Minibinder substitutions against a Eubacterium MarR family regulator

The site on this MarR family transcriptional regulator from Eubacterium posed a mixed chemical problem. One region was rich in phenylalanine, leucine and isoleucine, while another interspersed aromatic rings with histidines and charged side chains. The 87-residue, four-helix binder had to bury nonpolar surface against the first and satisfy polar groups in the second. All structures and binding effects here were model predictions, and experiments might show something different.

Target sequence: MGHLGHKIKLIDRQFRSRMDKNLENLGITTAQMNVLCYMEHHAERNVTQKQLSEAFNVKHSTMAGILQRMVEKDLLEIRPNPDNKKFKNIFLTEKAKSLQDKASAYREYTESVVTKDFTPDEKEYFEKTLFKVFHNLLNDSSLSQEEKDLIERRFMEND

Starting binder sequence: SSSSGLIFFLRFFLIILGGNPDYFARVIAGSSASEDETEEEKDARDELDHDAFKLYNIIKNVSNSDEEPSDETIDKILTLLRRILHR

Folding the sequences together gives this model.
Amino acid sequence: MGHLGHKIKLIDRQFRSRMDKNLENLGITTAQMNVLCYMEHHAERNVTQKQLSEAFNVKHSTMAGILQRMVEKDLLEIRPNPDNKKFKNIFLTEKAKSLQDKASAYREYTESVVTKDFTPDEKEYFEKTLFKVFHNLLNDSSLSQEEKDLIERRFMEND
Amino acid sequence: SSSSGLIFFLRFFLIILGGNPDYFARVIAGSSASEDETEEEKDARDELDHDAFKLYNIIKNVSNSDEEPSDETIDKILTLLRRILHR
Repeated sequence: MGHLGHKIKLIDRQFRSRMDKNLENLGITTAQMNVLCYMEHHAERNVTQKQLSEAFNVKHSTMAGILQRMVEKDLLEIRPNPDNKKFKNIFLTEKAKSLQDKASAYREYTESVVTKDFTPDEKEYFEKTLFKVFHNLLNDSSLSQEEKDLIERRFMEND
Repeated sequence: SSSSGLIFFLRFFLIILGGNPDYFARVIAGSSASEDETEEEKDARDELDHDAFKLYNIIKNVSNSDEEPSDETIDKILTLLRRILHR
């Protein structure tokens, strides 16, 4: 690993450590927060345990255990699907929504720590150079040029 | 070799998104809700979001492992990525 790559890895470790500690303070695991995130993205649809097992690449029994612990923590409610009794519908509680808001606030706070004492020009330059690293690594991948262009466009448009 | 380049990029991609599955899904799938969406459009968005989370979790598992991913895992990553990008 080169000198710059090592620094990026160390910074990533710091971000992971900060988020893990924040989640620990909130009383939830990373797996539980990821379930809440999935639920939020699909809020207008019924979410089933089968969908979660598929999205998380885990066995049904593993997801059942995760969900049961979340019910015990009052993060989810599980109700039978009225149209198909083999499936159960999963709903977020108000407590879960409050925890998601706190996690988002901590991400915003972490951003303010990272950019402390940056001028707007320094922030813009840093983002551009960081994007150049992204661009160089993407171009060195085995993806087609069309796929590389699509990824880069979506990253630039949705950042 | 060429698979190593792809995996290295995907690991870096997760790093710059802060390991955030919500941000990953929004960026890669373009999963923004619209007030005027038809039911068909909502179904399509839900499918892309589902695939994006699935892709995120596979890449995260690969990133946490010291072992090279199997050819089957790489094929699954490429299949999901291409489905998301071309829809």

Each round was compared with the parent sequence, the best design up to that point. Substitutions always refer to the binder.

Round 1. D22L replaced a helix 2 aspartate that lay against target Cys37 and hydrogen-bonded to His41, and R45L replaced a helix 3 arginine that grazed target His41 and Glu44. As a result, predicted affinity decreased. Leu22 still touched His41 but could not supply the hydrogen bond, and Leu45 found no steady partner. The missing bond was a plausible cause, though the substitutions were not separated.

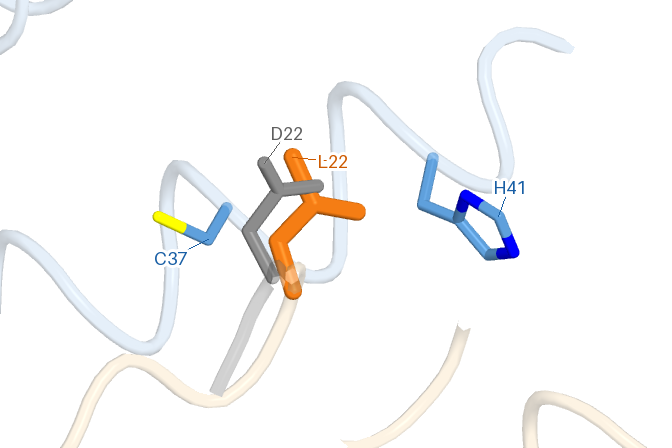
D22L beside target Cys37 and His41, with the old side chain in gray, the new one in orange and target residues in blue. The close-ups each come from a single predicted structure, whose polar contacts are dashed; the discussion ignores those that don't recur across predictions.

Round 2. R45N, F53L and I58M all fell in helix 3. Binder Phe53 had rested on target Cys37, Tyr38 and His41, whereas Arg45 and Ile58 made only glancing contacts. The variant showed poorer predicted binding. Leu53 retained only Tyr38, the other new side chains made no lasting contact, and binder Glu39 and Asp43 lost their salt bridges to target Arg45. Removing the broad aromatic ring may have contributed.

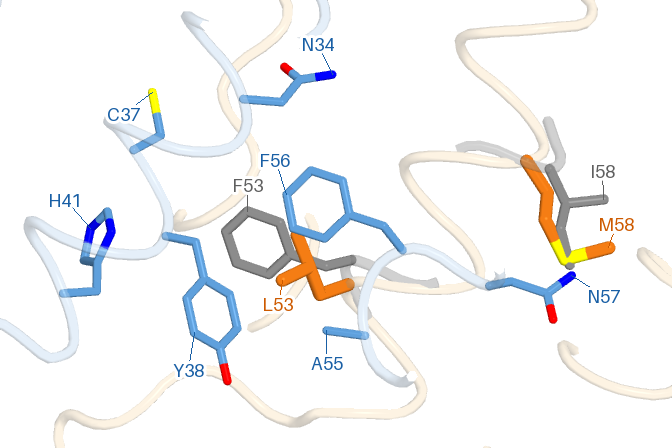
F53L and I58M with target Asn34, Cys37, Tyr38, His41, Ala55, Phe56 and Asn57.

Round 3. H50S removed a helix 3 histidine that hydrogen-bonded to target Tyr38 and touched Gln51 and Ala55. L81V shortened a helix 4 leucine that met target Leu143 and Ile151. In the modelled complex, the pair was a strongly affinity-reducing change. Ser50 and Val81 scarcely reached the target, suggesting that the smaller side chains left gaps in both regions.

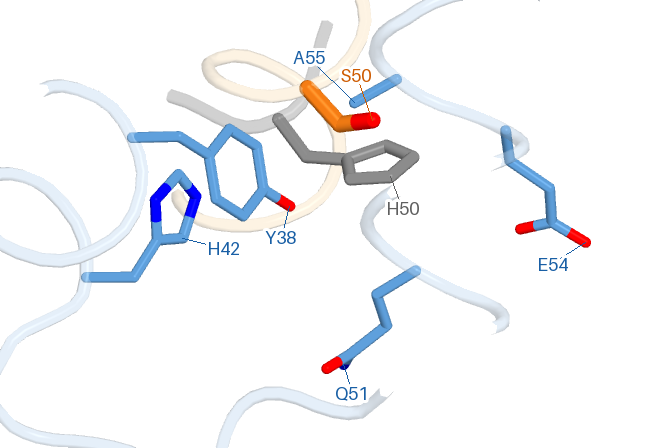
H50S with target Tyr38, His42, Gln51, Glu54 and Ala55.

Round 4. F12L changed a helix 1 ring nestled among target Ile8, Val133, Phe134 and Leu137, and R26M changed a helix 2 arginine that brushed target His41 and Asn158. With these substitutions, predicted affinity fell sharply. The binder could not be placed reliably, so its new contacts were unknown. Phe12 was the likelier loss given its extensive packing, but this remained an inference.

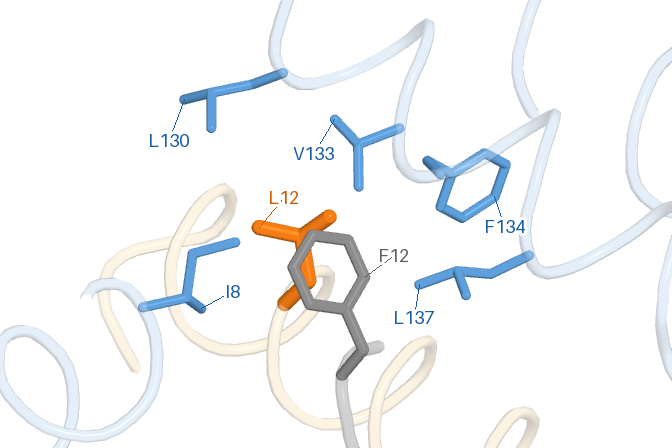
F12L with target Ile8, Leu130, Val133, Phe134 and Leu137.

Round 5. F13Q altered a helix 1 phenylalanine that contacted target Phe134 and Phe155. The F13Q variant showed weaker computed binding. Gln13 kept Phe134 but lost Phe155, and binder Ile16 also lost touch with Phe134. A polar amide was probably a poor replacement for a ring in these aromatic surroundings.

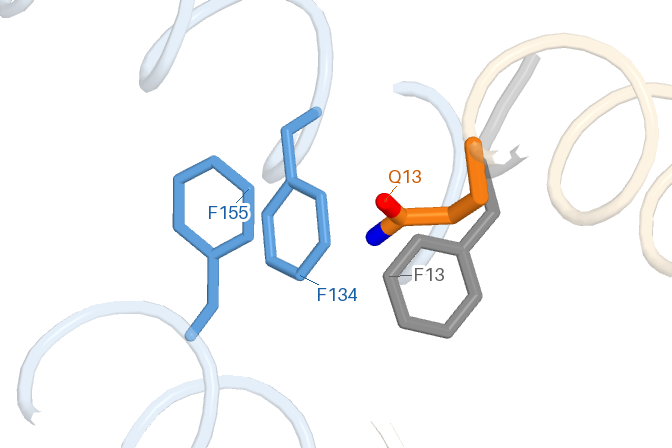
F13Q with target Phe134 and Phe155.

Round 6. I28H, N57L and N64R were combined. Binder Ile28, in helix 2, had a backbone hydrogen bond to target Arg154. In helix 3, Asn57 bonded to the backbone of target Ala55 and touched Phe56, while Asn64 skimmed target Arg16. Together they were an affinity-reducing change in the model. The binder shifted, His28 disengaged, and Leu57 met target Asn34 and Phe56 without the Ala55 bond. Arg64 gained a backbone hydrogen bond with target Arg16 and a salt bridge to Asp20, which apparently did not compensate.

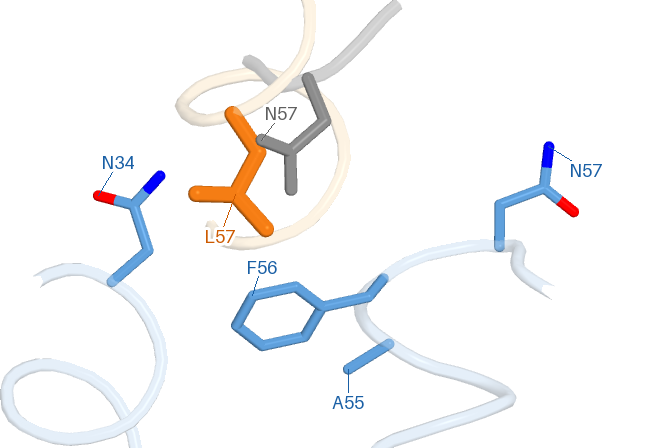
N57L with target Asn34, Ala55, Phe56 and Asn57.

Round 7. L17F enlarged a helix 1 leucine that just reached target Phe155, and K42N replaced a helix 3 lysine paired with target Glu44. Predicted affinity decreased as a result. Phe17 settled against Phe155, but Asn42 lost the salt bridge, and nearby binder Glu39 and Asp46 lost contacts with target Arg45 and His42, respectively. These losses may have outweighed the added packing.

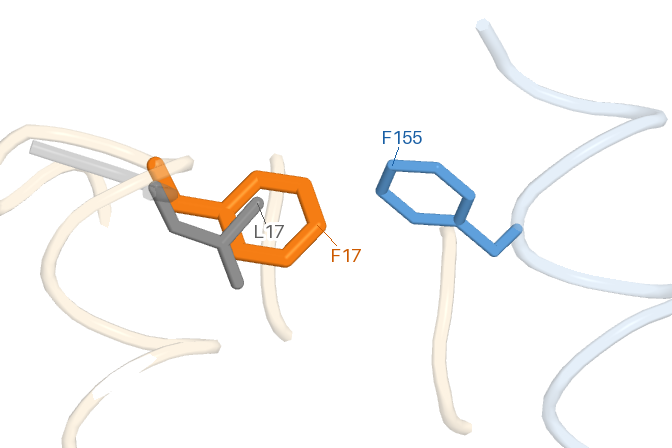
L17F with target Phe155.

Round 8. D43Q neutralized a helix 3 aspartate that formed a salt bridge with target Arg45. The variant showed essentially unchanged predicted binding, and the parent sequence was retained. Gln43 only grazed the arginine. The bridge was evidently worth little, perhaps because binder Glu39 paired with the same residue.

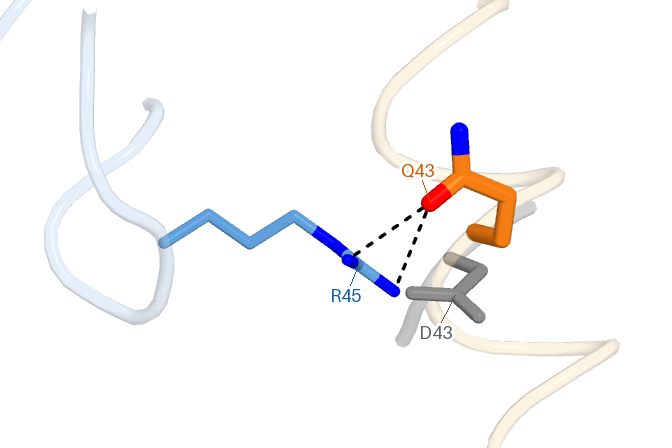
D43Q with target Arg45.

Round 9. R45K, K76H and I84R were made together. Binder Arg45 had lightly touched target His41 and Glu44, while in helix 4, Lys76 brushed target Asn57 and Ile84 had a backbone hydrogen bond to target Arg154. For the modelled complex, this was a strongly affinity-reducing change. No trustworthy binding arrangement emerged. Repulsion between Arg84 and target Arg154 was conceivable, but there were no contacts to confirm it.

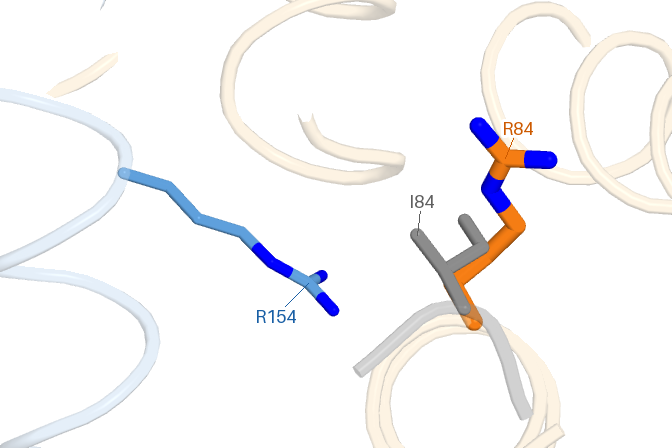
I84R with target Arg154.

Round 10. I16M changed a helix 1 isoleucine lying on target Phe134 and Phe155, and K60R changed a helix 3 lysine at the fringe of target Thr30 and Asn34. As a result, predicted affinity increased, and the variant became the parent sequence. Met16 kept both phenylalanines and also reached target Leu130, while binder Asp49 gained contacts with target His41 and His42. Arg60 sat near the like charge of target Arg16, so the longer, flexible methionine seemed the likelier source of the gain, although it was not tested alone.

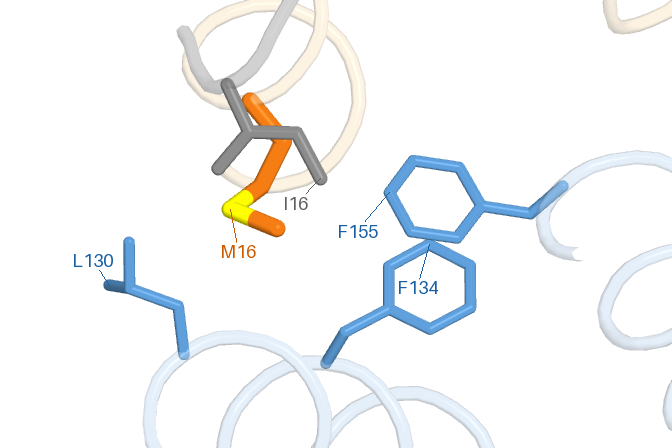
I16M with target Leu130, Phe134 and Phe155.

Round 11. S4Q lengthened a helix 1 serine that had no steady target contact. The variant showed about the same predicted binding and was not kept. Gln4 also found no partner, consistent with a position outside the interface. Binder Met16 lost contact with target Phe134 at no evident cost.

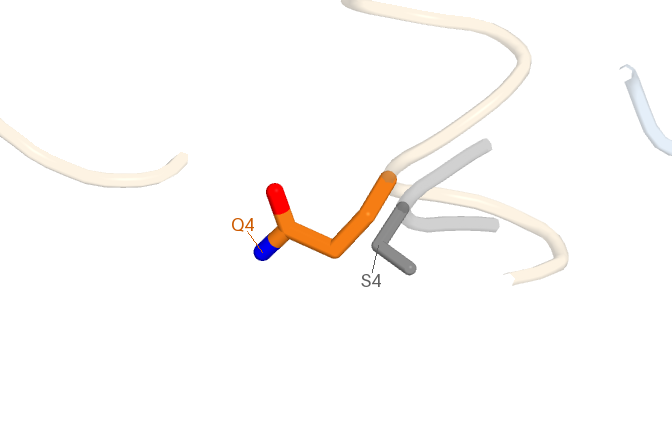
S4Q, with no target residue near enough to be drawn.

Round 12. F53L, this time alone, replaced the ring that spanned target Cys37, Tyr38 and His41. It was an affinity-reducing change in the predicted complex. Leu53 touched Tyr38 and Ala55 but gave up Cys37 and His41, and binder Asn57 lost its bond to target Ala55. Nonpolar character alone therefore seemed insufficient without the reach of the ring.

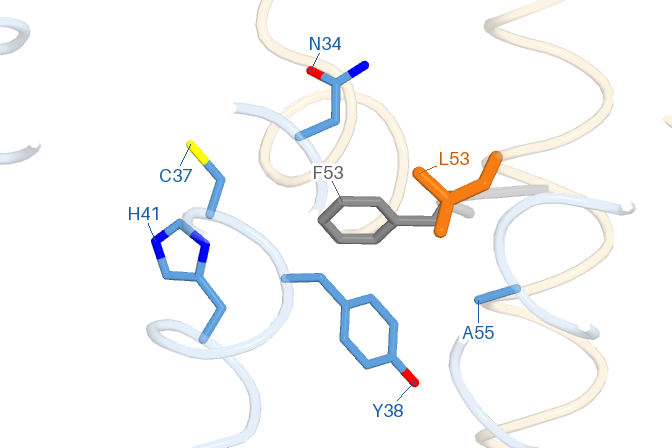
F53L with target Asn34, Cys37, Tyr38, His41 and Ala55.

Round 13. L6M changed a helix 1 leucine that touched target Leu143, F53Y added a hydroxyl to the ring over target Cys37, Tyr38 and His41, and N57W replaced the asparagine bonded to target Ala55. With these substitutions, computed affinity decreased. Met6 spread across target Ser141 to Leu143, Tyr53 exchanged Cys37 for His42, and Trp57 met Asn34 and Phe56 without bonding to Ala55. The Cys37 contact and Ala55 bond had also been lost in earlier variants at these positions, suggesting that they mattered more than added bulk.

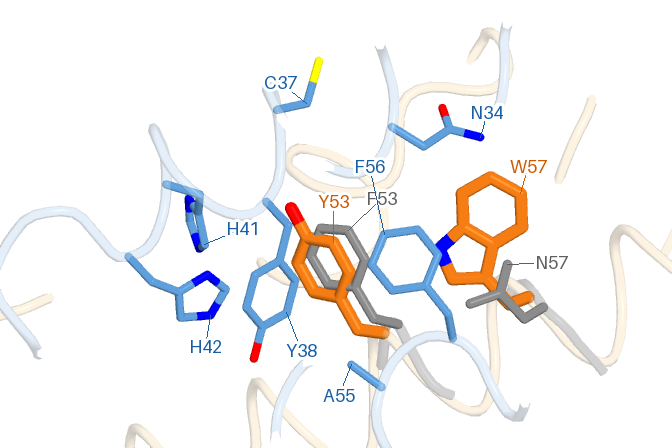
F53Y and N57W with target Asn34, Cys37, Tyr38, His41, His42, Ala55 and Phe56.

Round 14. D22S, V27T and D46H were combined. In helix 2, Asp22 hydrogen-bonded to target His41 and Val27 touched target Phe155 and Asn158, while in helix 3, Asp46 met target His42 and paired with target Arg45. The variant showed better predicted binding and became the parent sequence. Ser22 preserved the His41 bond that leucine had lost, and Thr27 kept its packing while bonding to Asn158. His46 gave up the salt bridge but lay against target His42 and Arg45, with a backbone hydrogen bond to His42. Any of these could have supplied the gain.

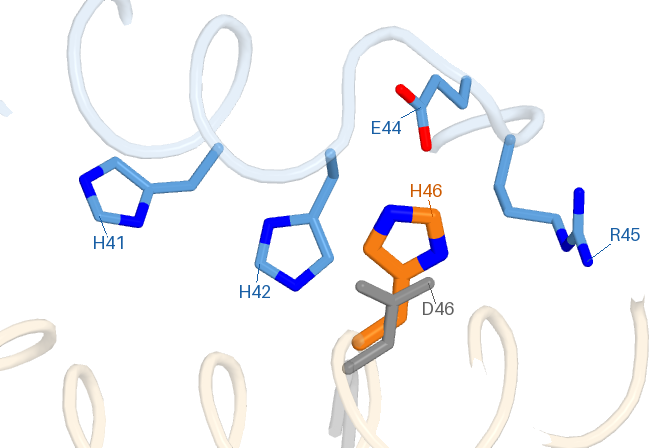
D46H with target His41, His42, Glu44 and Arg45.

Round 15. N61Q extended a helix 3 asparagine that made no steady target contact. In the modelled complex, it was an affinity-enhancing change and was carried into the parent sequence. Gln61 hydrogen-bonded to the backbone of target Phe56 and to target Asn57. The extra methylene probably brought the amide within reach of that loop.

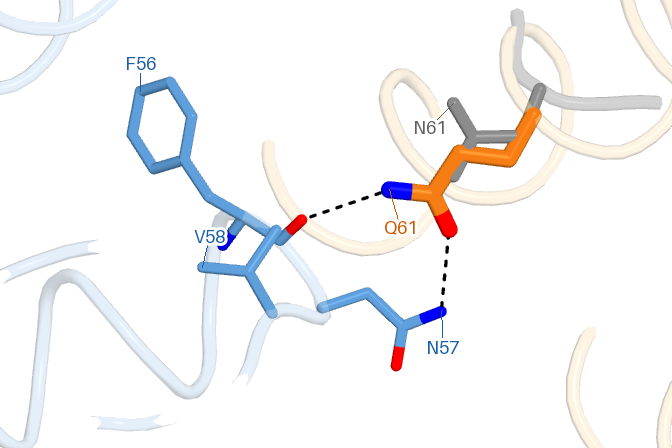
N61Q with target Phe56, Asn57 and Val58.

Round 16. S4Q was applied to the updated parent sequence, in which Ser4 still had no target partner. Predicted affinity held, and the substitution was not kept. Gln4 again made no steady contact, which probably explained the lack of effect.

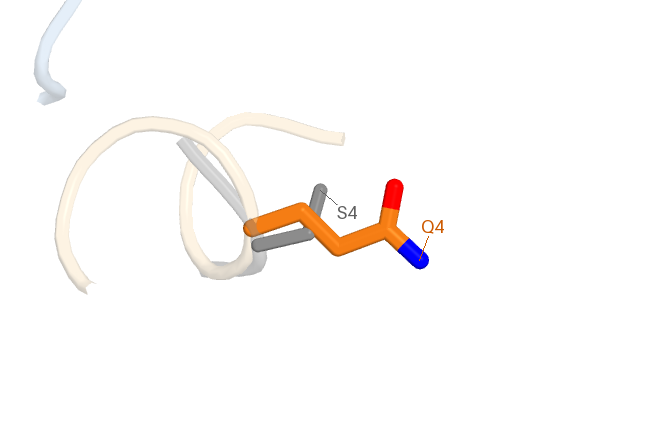
S4Q in the updated binder, with no target residue close enough to show.

Round 17. S4Q was paired with F8P, which removed a helix 1 ring resting on target Leu137. The variant showed roughly unchanged predicted binding, and the parent sequence stood. Pro8 made no lasting contact, but the backbones of binder Ser2 and Gln4 bonded to target Ser142, and binder Ile15 reached target Ile8. Either Phe8 contributed little or these gains offset its loss.

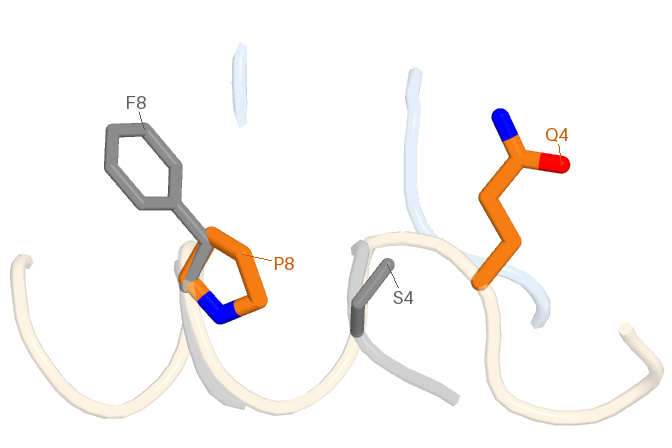
S4Q and F8P, with the old binder overlaid on the new pose and no target residue near enough to be drawn.

Round 18. H50Y replaced the histidine that bonded to target Tyr38 and touched Gln51 and Ala55. It was a strongly affinity-reducing change in the model. Tyr50 packed against Tyr38 and Ala55 and bonded to target Glu54, but the Tyr38 bond disappeared, as did the bond from binder Ser22 to target His41. Since serine had also lost the Tyr38 bond, histidine seemed to offer a suitable combination of size and hydrogen-bonding geometry.

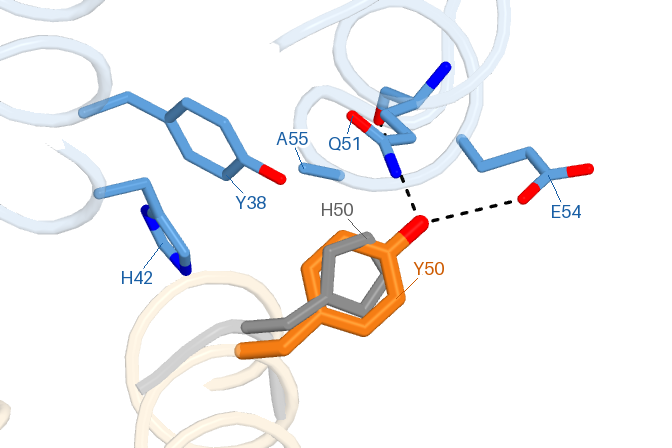
H50Y with target Tyr38, His42, Gln51, Glu54 and Ala55.

The best design came from round 15 and carried I16M, D22S, V27T, D46H, K60R and N61Q. Its interface was confidently modelled, and its predicted binding was far better than that of the starting binder.

Final binder sequence: SSSSGLIFFLRFFLIMLGGNPSYFARTIAGSSASEDETEEEKDARHELDHDAFKLYNIIRQVSNSDEEPSDETIDKILTLLRRILHR

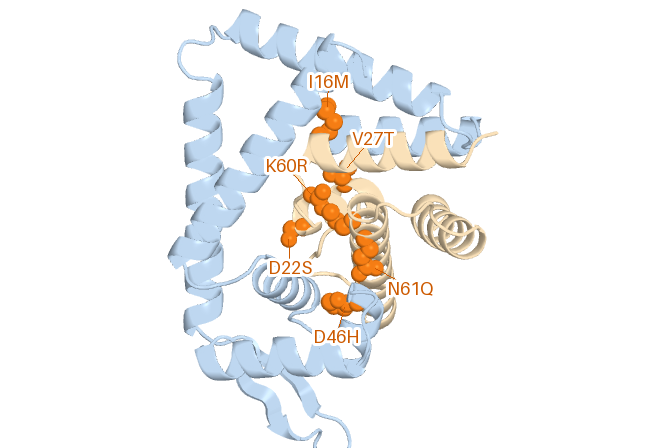
The whole final complex, with the target in pale blue, the binder in pale orange and side chains that differ from the start as orange spheres.

Against the target's nonpolar region, from Leu130 to Phe155, the predictions favored large hydrophobic side chains. Binder Phe9, Phe12, Phe13 and Met16 carried this contact from helix 1, supported by Leu81 and Leu85 in helix 4. Evidence was most direct for Phe13, while binder positions 4 and 8 appeared tolerant.

Against the mixed region, the predictions favored closely fitted rings and hydrogen-bonding groups: binder His50 at target Tyr38, Phe53 across target Cys37, Tyr38 and His41, and amides at binder positions 57 and 61 reaching the target backbone at Ala55 and Phe56. A small polar residue at binder position 22, Thr27 and His46 were favored as a group. The salt bridge from binder Asp43 appeared dispensable. The predictions argued against shrinking the nonpolar anchors or making them polar, replacing His50 or Phe53, and trading well-placed hydrogen bonds for hydrophobic bulk.